# A nanobody against the ribonuclease P protein component

We began with a nanobody that sat against the protein component of ribonuclease P from an unclassified Oleiphilus, using all three CDRs and some framework.

Here is the target: MTETSDKTFPKSIRLLNAKDYSEVFSSVDIKISTQFFLCLARKRHDTNPRLGIIVAKKNVRLAVNRNRVKRLLRESFRHHKQDIPSYDIVLLAKHSSNQAEAEKISKELQYVWRKLKQKAKS

And the starting design: QVQLQESGGGLVQAGGSLRLSCAASGSIGLILDEGWYRQAPGKEREFVAAIIPFVATDYADSVKGRFTISRDNAKNTVYLQMNSLKPEDTAVYYCAVTAFGEYIMEYWGQGTQVTVSS

Predicted structure:
């Protein structure tokens, strides 16, 4: 099923294929690890950040929970986009994110964006 | 088409060691995340260890310091070195891989039995 591609999360701000992900994995400029997420980021030439999401069934078993985590990730990215530096970003949901409360997920994501901005200025 | 084959299970006395292997056959695509999971009789499957190629490893608290996940990129094989084994480590061990081919897919092996006698 295609994720929504409306004006809030268009293809222009998403990692779309294996090559996009592979390029981040091959040259990670910033790594941020939290209880629920691993954030890998590679600096872009372009002006906009892009987000790729990995929420695997082996880590988050129930589809309703995977969809909830994905929605929270996209909403957080969209909400903070003006403050997120121009990086290609992969966010991987760890096993510990399974059944995590939405408030805790949202707080961790705010921390991730702030840390990314801080590290990007260094 | 893609298949994961575990090997290296068996019977071992407490305090002993085993090394599990998981070999992938077929065209699996870009590996995003690889892991080991285990299931004892009457219990839910539980997370044991994960590796994200070139980036990170993660372990369940119950196995930290005793188990090590690694991979051989040339053989496309992931390993689980299990040291200081305990009877409570007795379970069927499964490897699982998340990979990006045309789209993101998840693959599971058939499992290998590990039995630790006291």
């Amino acid at each position: 099923m295609t994720e929504t591609s409306d004006k809030t999360f268009p293809k222009s701000i998403r990692l779309l294929n294996a090559k996009d992900y592979s390029e981040v994995f091959s040259s990670v400029d910033i790594k941020i690890s939290t209880q629920f997420f691993l954030c890998l980021a590679r600096k872009r030439h372009d002006t906009n950040p892009r987000l790729g999401i990995i929420v695997a069934k082996k880590n988050v078993r129930l589809a309703v929970n995977r969809n909830r985590v994905k929605r929270l990730l996209r909403e957080s990215f969209r909400h903070h986009k003006q403050d997120i530096p121009s990086y290609d970003i992969v966010l991987l949901a760890k096993h510990s994110s399974n059944q995590a409360e939405a408030e805790k997920i949202s707080k961790e994501l705010q921390y991730v964006w702030r840390k990314l901005k801080q590290k990007a200025k260094s | 088409q893609v298949q994961l084959q575990e090997s290296g299970g068996g019977l071992v006395q407490a305090g002993g060691s085993l090394r599990l292997s998981c070999a992938a056959s077929g065209s699996i695509g870009l590996i995003l995340d690889e892991g080991w999971y285990r299931q004892a009789p009457g219990k839910e499957r539980e997370f044991v260890a994960a590796i994200i190629p070139f980036v990170a490893t993660d372990y369940a608290d119950s196995v930290k310091g005793r188990f090590t996940i690694s991979r051989d990129n040339a053989k496309n094989t992931v390993y689980l070195q299990m040291n200081s084994l305990k009877p409570e480590d007795t379970a069927v061990y499964y490897c699982a891989v998340t990979a990006f081919g045309e789209y993101i897919m998840e693959y599971w092996g058939q499992g290998t039995q590990v039995t630790v006698s006291s």

Every structure and binding outcome here was computed rather than measured. Numbering runs sequentially along each chain, without an antibody scheme.

The binder's L30, L32, I52 and F100 covered a largely hydrophobic surface around target Y21, F25, L38 and L92. Binder D33 formed a salt bridge with target K58, which also met the binder's Y37, A96, E106 and W108. Each candidate made substitutions in the best design so far and was compared with it.

## A96E+T98E

With A96E+T98E applied, predicted binding was greatly reduced. These CDR3 residues had rested against target K58 and A56, and the candidate could not be placed reliably. Despite the nearby lysine, the glutamates perhaps lacked room.

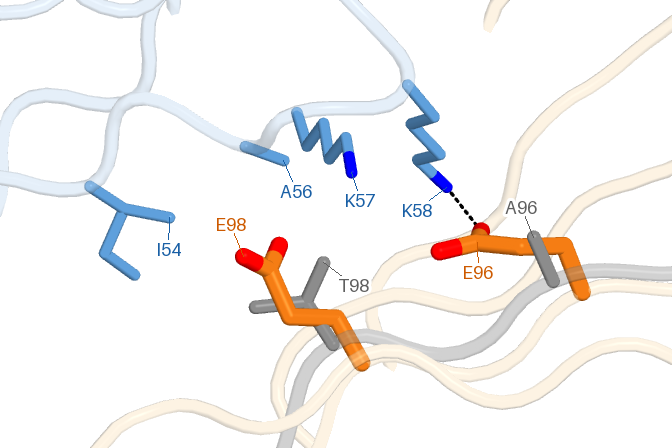
A96E+T98E near target A56, K57 and K58, with old side chains gray, new ones orange and target residues blue. Each close-up shows one of several predicted models, with close polar atoms joined by dashes; some don't hold up in repeat predictions, and the text doesn't count them.

## V97W+T98D

Now, with V97W+T98D, modelled binding got much worse. In CDR3, V97 had only grazed target K58, while T98 lay against target A56. No convincing pose emerged, so we could not separate bulk from charge.

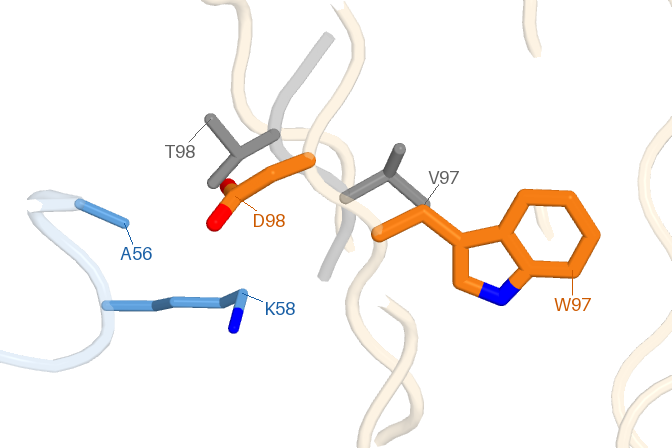
V97W+T98D beside target A56 and K58.

## D33N+E106T

Computationally, D33N+E106T bound far less favorably than the starting design. It removed the CDR1 salt bridge to target K58 and shortened the CDR3 side chain that had hydrogen-bonded to the backbone of target K57 and K58. The pose became uncertain, plausibly because this basic loop needed acidic partners.

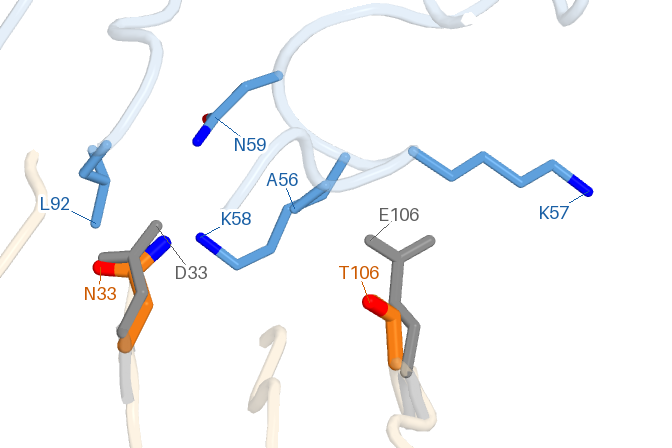
D33N+E106T laid onto the earlier pose, near target K57, K58 and N59.

## L30R+D33F

With L30R+D33F in CDR1, expected binding fell sharply, leaving no dependable pose. L30 had touched target A18, Y21 and S22, and phenylalanine could not replace D33's salt bridge. Either change might have contributed.

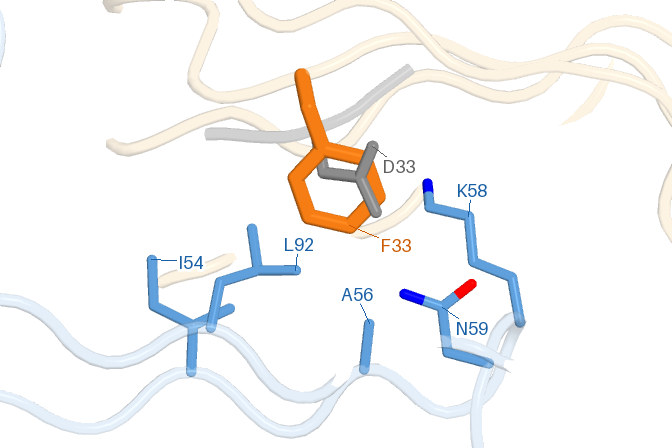
D33F near target K58, N59 and L92.

## D33E+I52L

When it came to D33E+I52L, predicted binding got better, and both were carried forward. E33 kept the salt bridge, lay against target K58 and added a hydrogen bond to target N59, perhaps through its longer reach. In CDR2, L52 retained target L38 and L92 but left F25. The backbone hydrogen bond to target K31 passed from binder V55 to F54. Neither substitution could be credited alone.

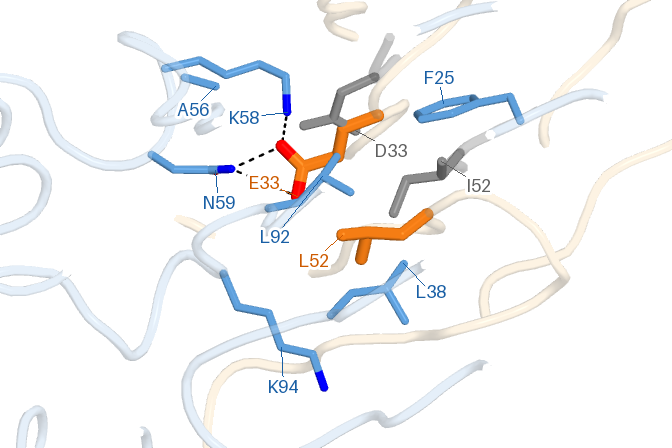
D33E+I52L among target L38, K58, N59 and L92.

## F54L+A56G+D58T

In the computation, F54L+A56G+D58T compared very unfavorably with the best design so far. All three trimmed CDR2. L54 kept target L40 but lost F25 and V28, G56 left target L38, and T58 lost target K94 and the hydrogen bond to H95's backbone. The smaller residues apparently covered too little surface.

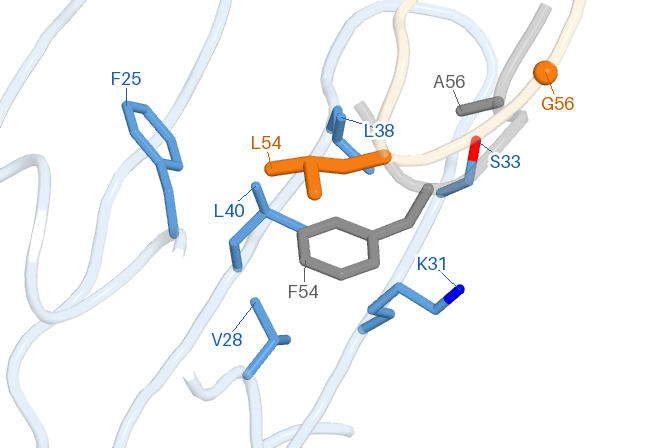
F54L+A56G near target F25, V28, L38 and L40.

## F54W+T98V

With F54W+T98V applied, modelled binding was much weaker. V98 touched target K58, but W54 kept only target F25, losing V28, K31 and L40. Binder A56 and D58 lost contacts too, suggesting that the larger ring displaced CDR2.

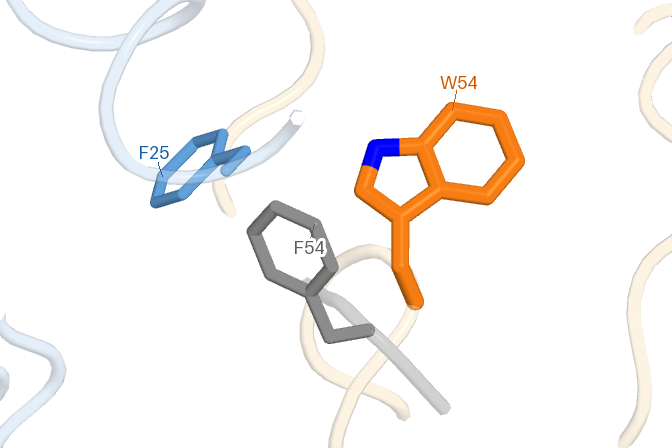
F54W beside target F25, with the old binder laid onto the new pose.

## L52Q+T57V+E106Y

As for L52Q+T57V+E106Y, predicted binding got worse. Polar Q52 lost hydrophobic target L92, while position 57 made little contact either way. Y106 rested on target A56, giving up the hydrogen bonds to the basic loop's backbone. A new salt bridge from binder D58 to target K94 seemingly did not compensate.

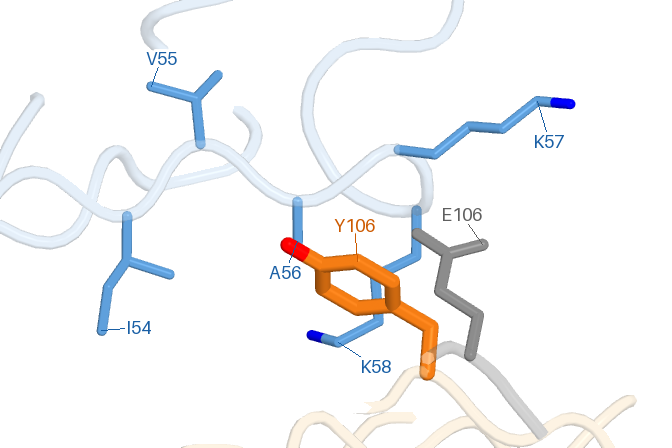
E106Y near target A56, K57 and K58.

## F100L+G101R

Computationally, F100L+G101R bound more favorably and became the best design so far. In CDR3, L100 kept target A18 and Y21 but left N17, while R101, like the glycine, only brushed target A18. Elsewhere, binder D58 gained a hydrogen bond to target S96, and binder I104 met target I54. The benefit may have come from that resettling.

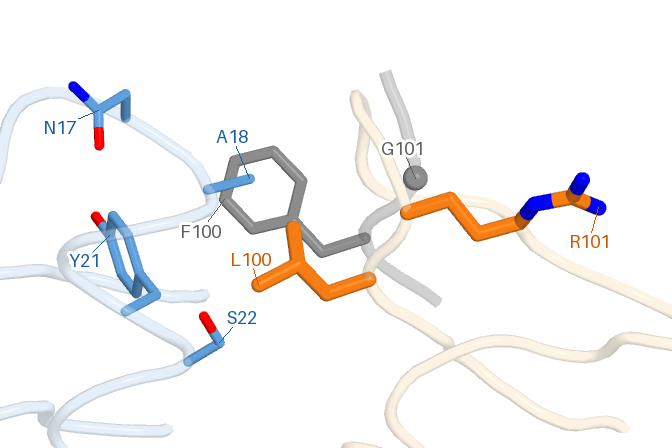
F100L+G101R beside target N17, A18 and Y21.

## L30R+L32I+V55G

With L30R+L32I+V55G applied, predicted binding was enhanced, and all three were kept. Both CDR1 residues stayed on target F25, with R30 trading target S22 for S26 and I32 trading target I54 for L92. Arginine's long stem and isoleucine's branching may have fitted this surface better. Position 55 had no lasting contact before or after, though glycine could have relaxed CDR2.

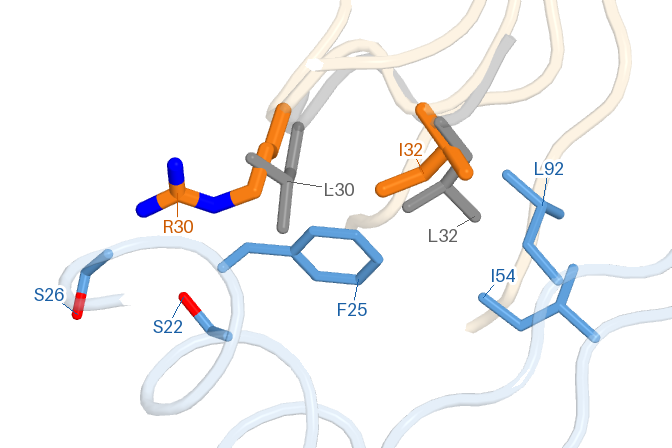
L30R+L32I among target F25, S26, I54 and L92.

## P53A+D58Y+A96I

Now, with P53A+D58Y+A96I, modelled binding got worse. In CDR2, A53 exchanged target L38 and L40 for F25, and Y58 kept target K94 and H95 but lost its hydrogen bonds to S96. I96 pressed against target K58, whose hydrogen bond from binder Y37 moved to the backbone. The added bulk may have disturbed useful polar contacts.

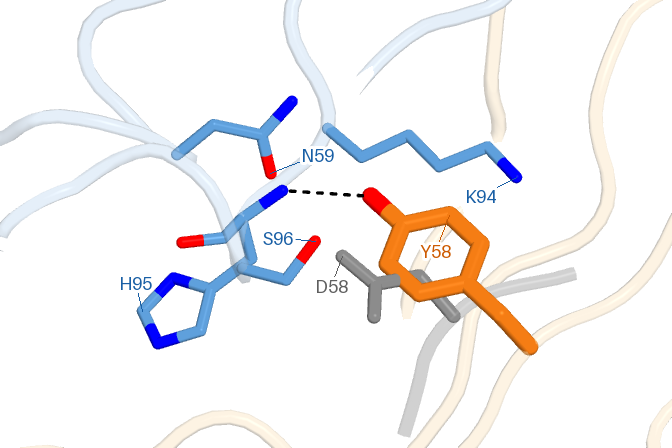
D58Y near target K94, H95 and S96.

## I32L+D58Y+L100N

The candidate carrying I32L+D58Y+L100N was computed to bind far less favorably, with no trustworthy pose. I32 had touched target F25 and L92, and D58 had bonded to target H95 and S96. L100 had covered target A18, Y21, S22 and F25, a mostly nonpolar patch probably ill suited to asparagine.

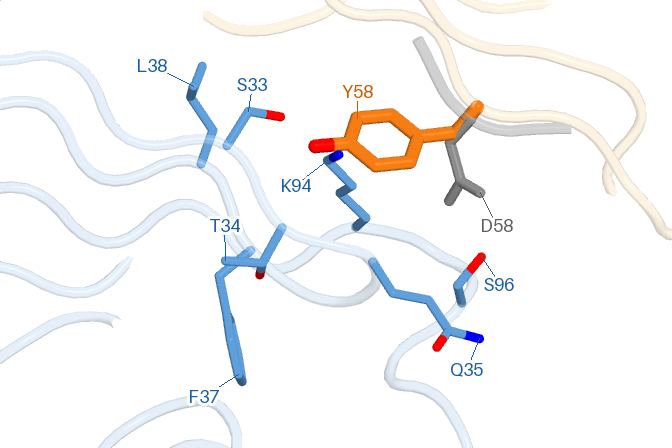
D58Y laid onto the earlier pose, near target L38, K94 and S96.

## R30L+E33Q

With R30L+E33Q applied, expected binding was greatly reduced. L30 returned to target S22 and kept F25. Q33 still hydrogen-bonded to target N59 but lost the salt bridge to K58. Since leucine had served in earlier designs, the missing charge was the likelier cause.

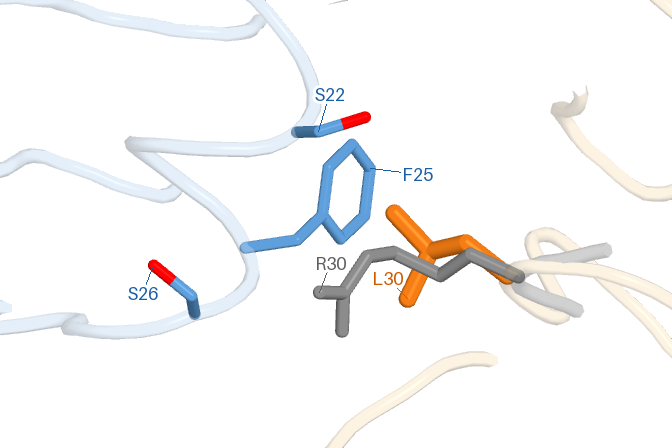
R30L beside target S22, F25 and S26.

## R30H+P53Y

When it came to R30H+P53Y, predicted binding got worse. The shorter H30 lost target S26. Y53 lay on target F25 and hydrogen-bonded to its backbone, but both it and binder A56 left target L38. That lost hydrophobic coverage may have outweighed the new bond.

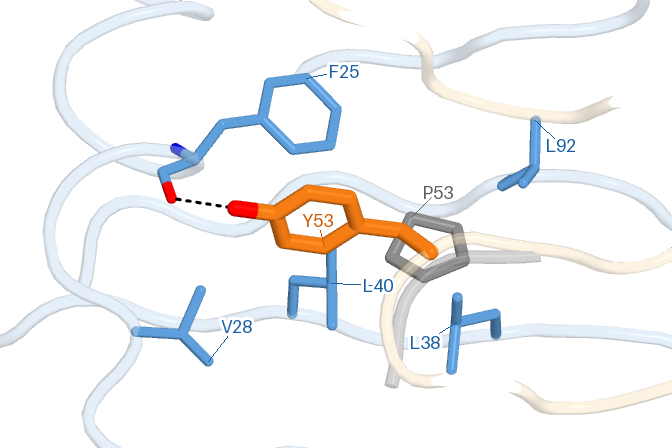
P53Y near target F25, L38 and L40.

## P53A+T98S

Computationally, P53A+T98S bound comparably to the best design so far and was not kept. A53 swapped target L38 and L40 for F25, possibly an even hydrophobic trade. Small, polar S98 only skimmed target A56 and K58, as threonine had.

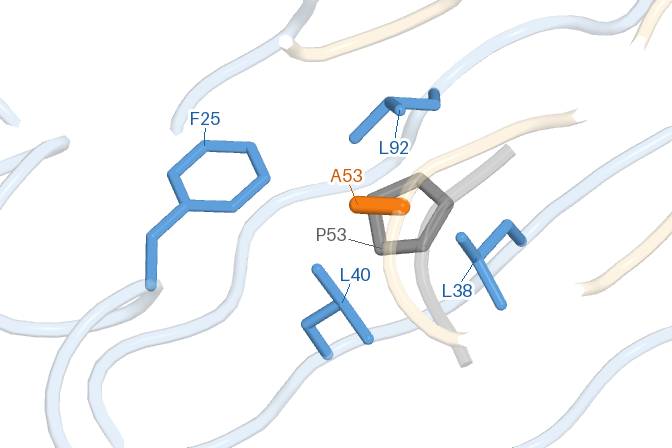
P53A among target F25, L38 and L40.

## E33S+P53T+E102I

With E33S+P53T+E102I applied, modelled binding dropped steeply, and the pose was unresolved. P53 had rested on target L38 and L40, while CDR3's E102 had hardly reached target A18. S33 could not form the salt bridge to target K58, again a plausible cause.

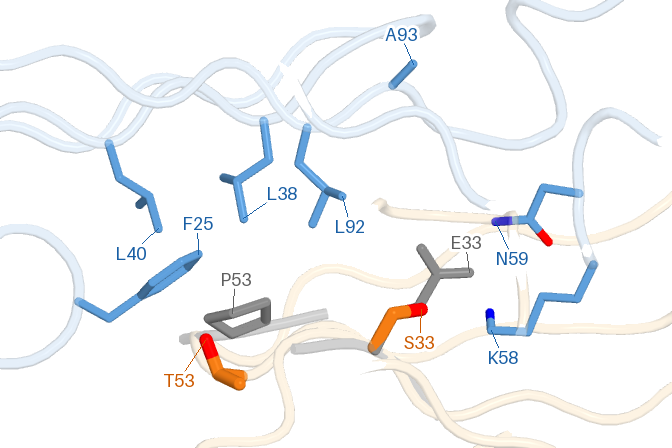
E33S+P53T laid onto the earlier pose, near target L38, L40, K58 and N59.

## F54Y+T98S

As for F54Y+T98S, predicted binding stayed about where it was, and neither was retained. Y54 preserved the ring's contacts with target V28, K31 and L40, and S98 remained marginal. New hydrogen bonds to the backbone of target F25 and K31 brought no evident gain.

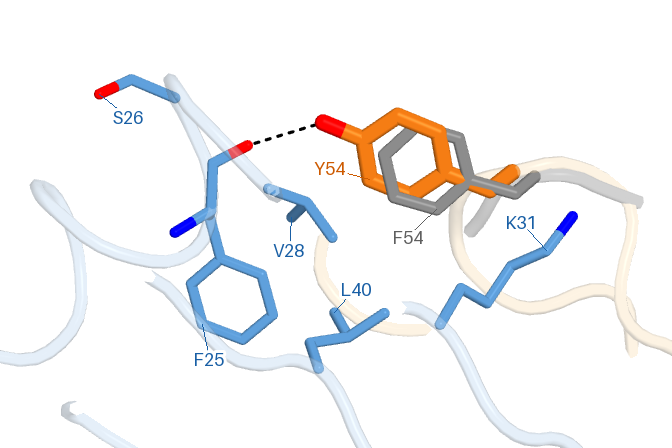
F54Y near target F25, V28, K31 and L40.

## E33D+F54T+L100Y

In the computation, E33D+F54T+L100Y bound far less favorably and had no reliable placement. It shortened the acid facing target K58, removed the ring against target V28 and L40, and added bulk near target Y21. D33 had supported a pose at the start, so it was unlikely to be the whole explanation.

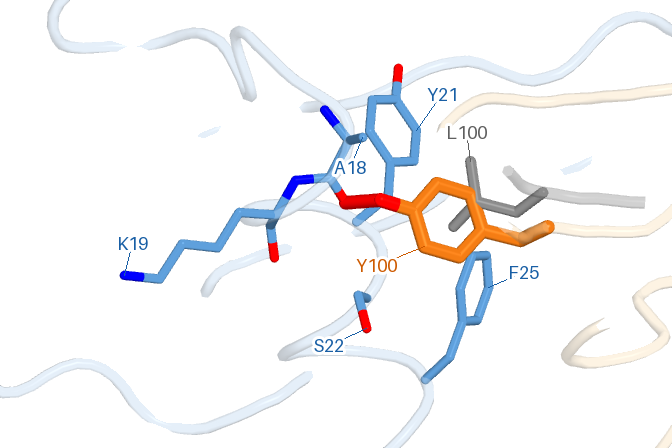
L100Y beside target A18, Y21, S22 and F25.

## L30R+L32I+D33E+I52L+V55G+F100L+G101R

Together, these substitutions gave the best design overall, predicted to bind far better than the start, with a confidently modelled interface.

Here is its sequence: QVQLQESGGGLVQAGGSLRLSCAASGSIGRIIEEGWYRQAPGKEREFVAAILPFGATDYADSVKGRFTISRDNAKNTVYLQMNSLKPEDTAVYYCAVTALREYIMEYWGQGTQVTVSS

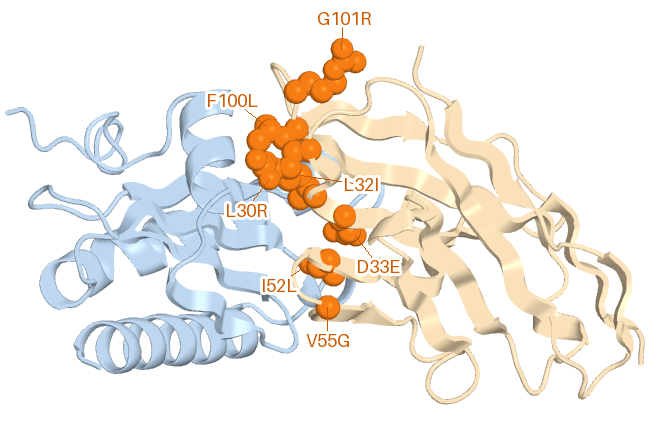
The whole complex, with the target pale blue, the binder pale orange and side chains changed from the start as orange spheres.

So what did this target want? The predictions favored acidic and hydrogen-bonding partners for its basic loop: binder E33 and Y37 at target K58 and N59, binder E106 along the backbone, and binder E44 at target R61. Binder D58 supplied another polar anchor at target H95 and S96.

Across the hydrophobic surface, they favored aliphatic side chains at binder positions 32, 52 and 100, alongside R30, with phenylalanine or tyrosine at 54 and compact residues at 53 and 98.

They disfavored every candidate that removed the charge at binder position 33, replaced D58 or E106, put an acid at 98, or made 54 much smaller or larger. Because substitutions always came in groups, these preferences remain inferences about individual positions.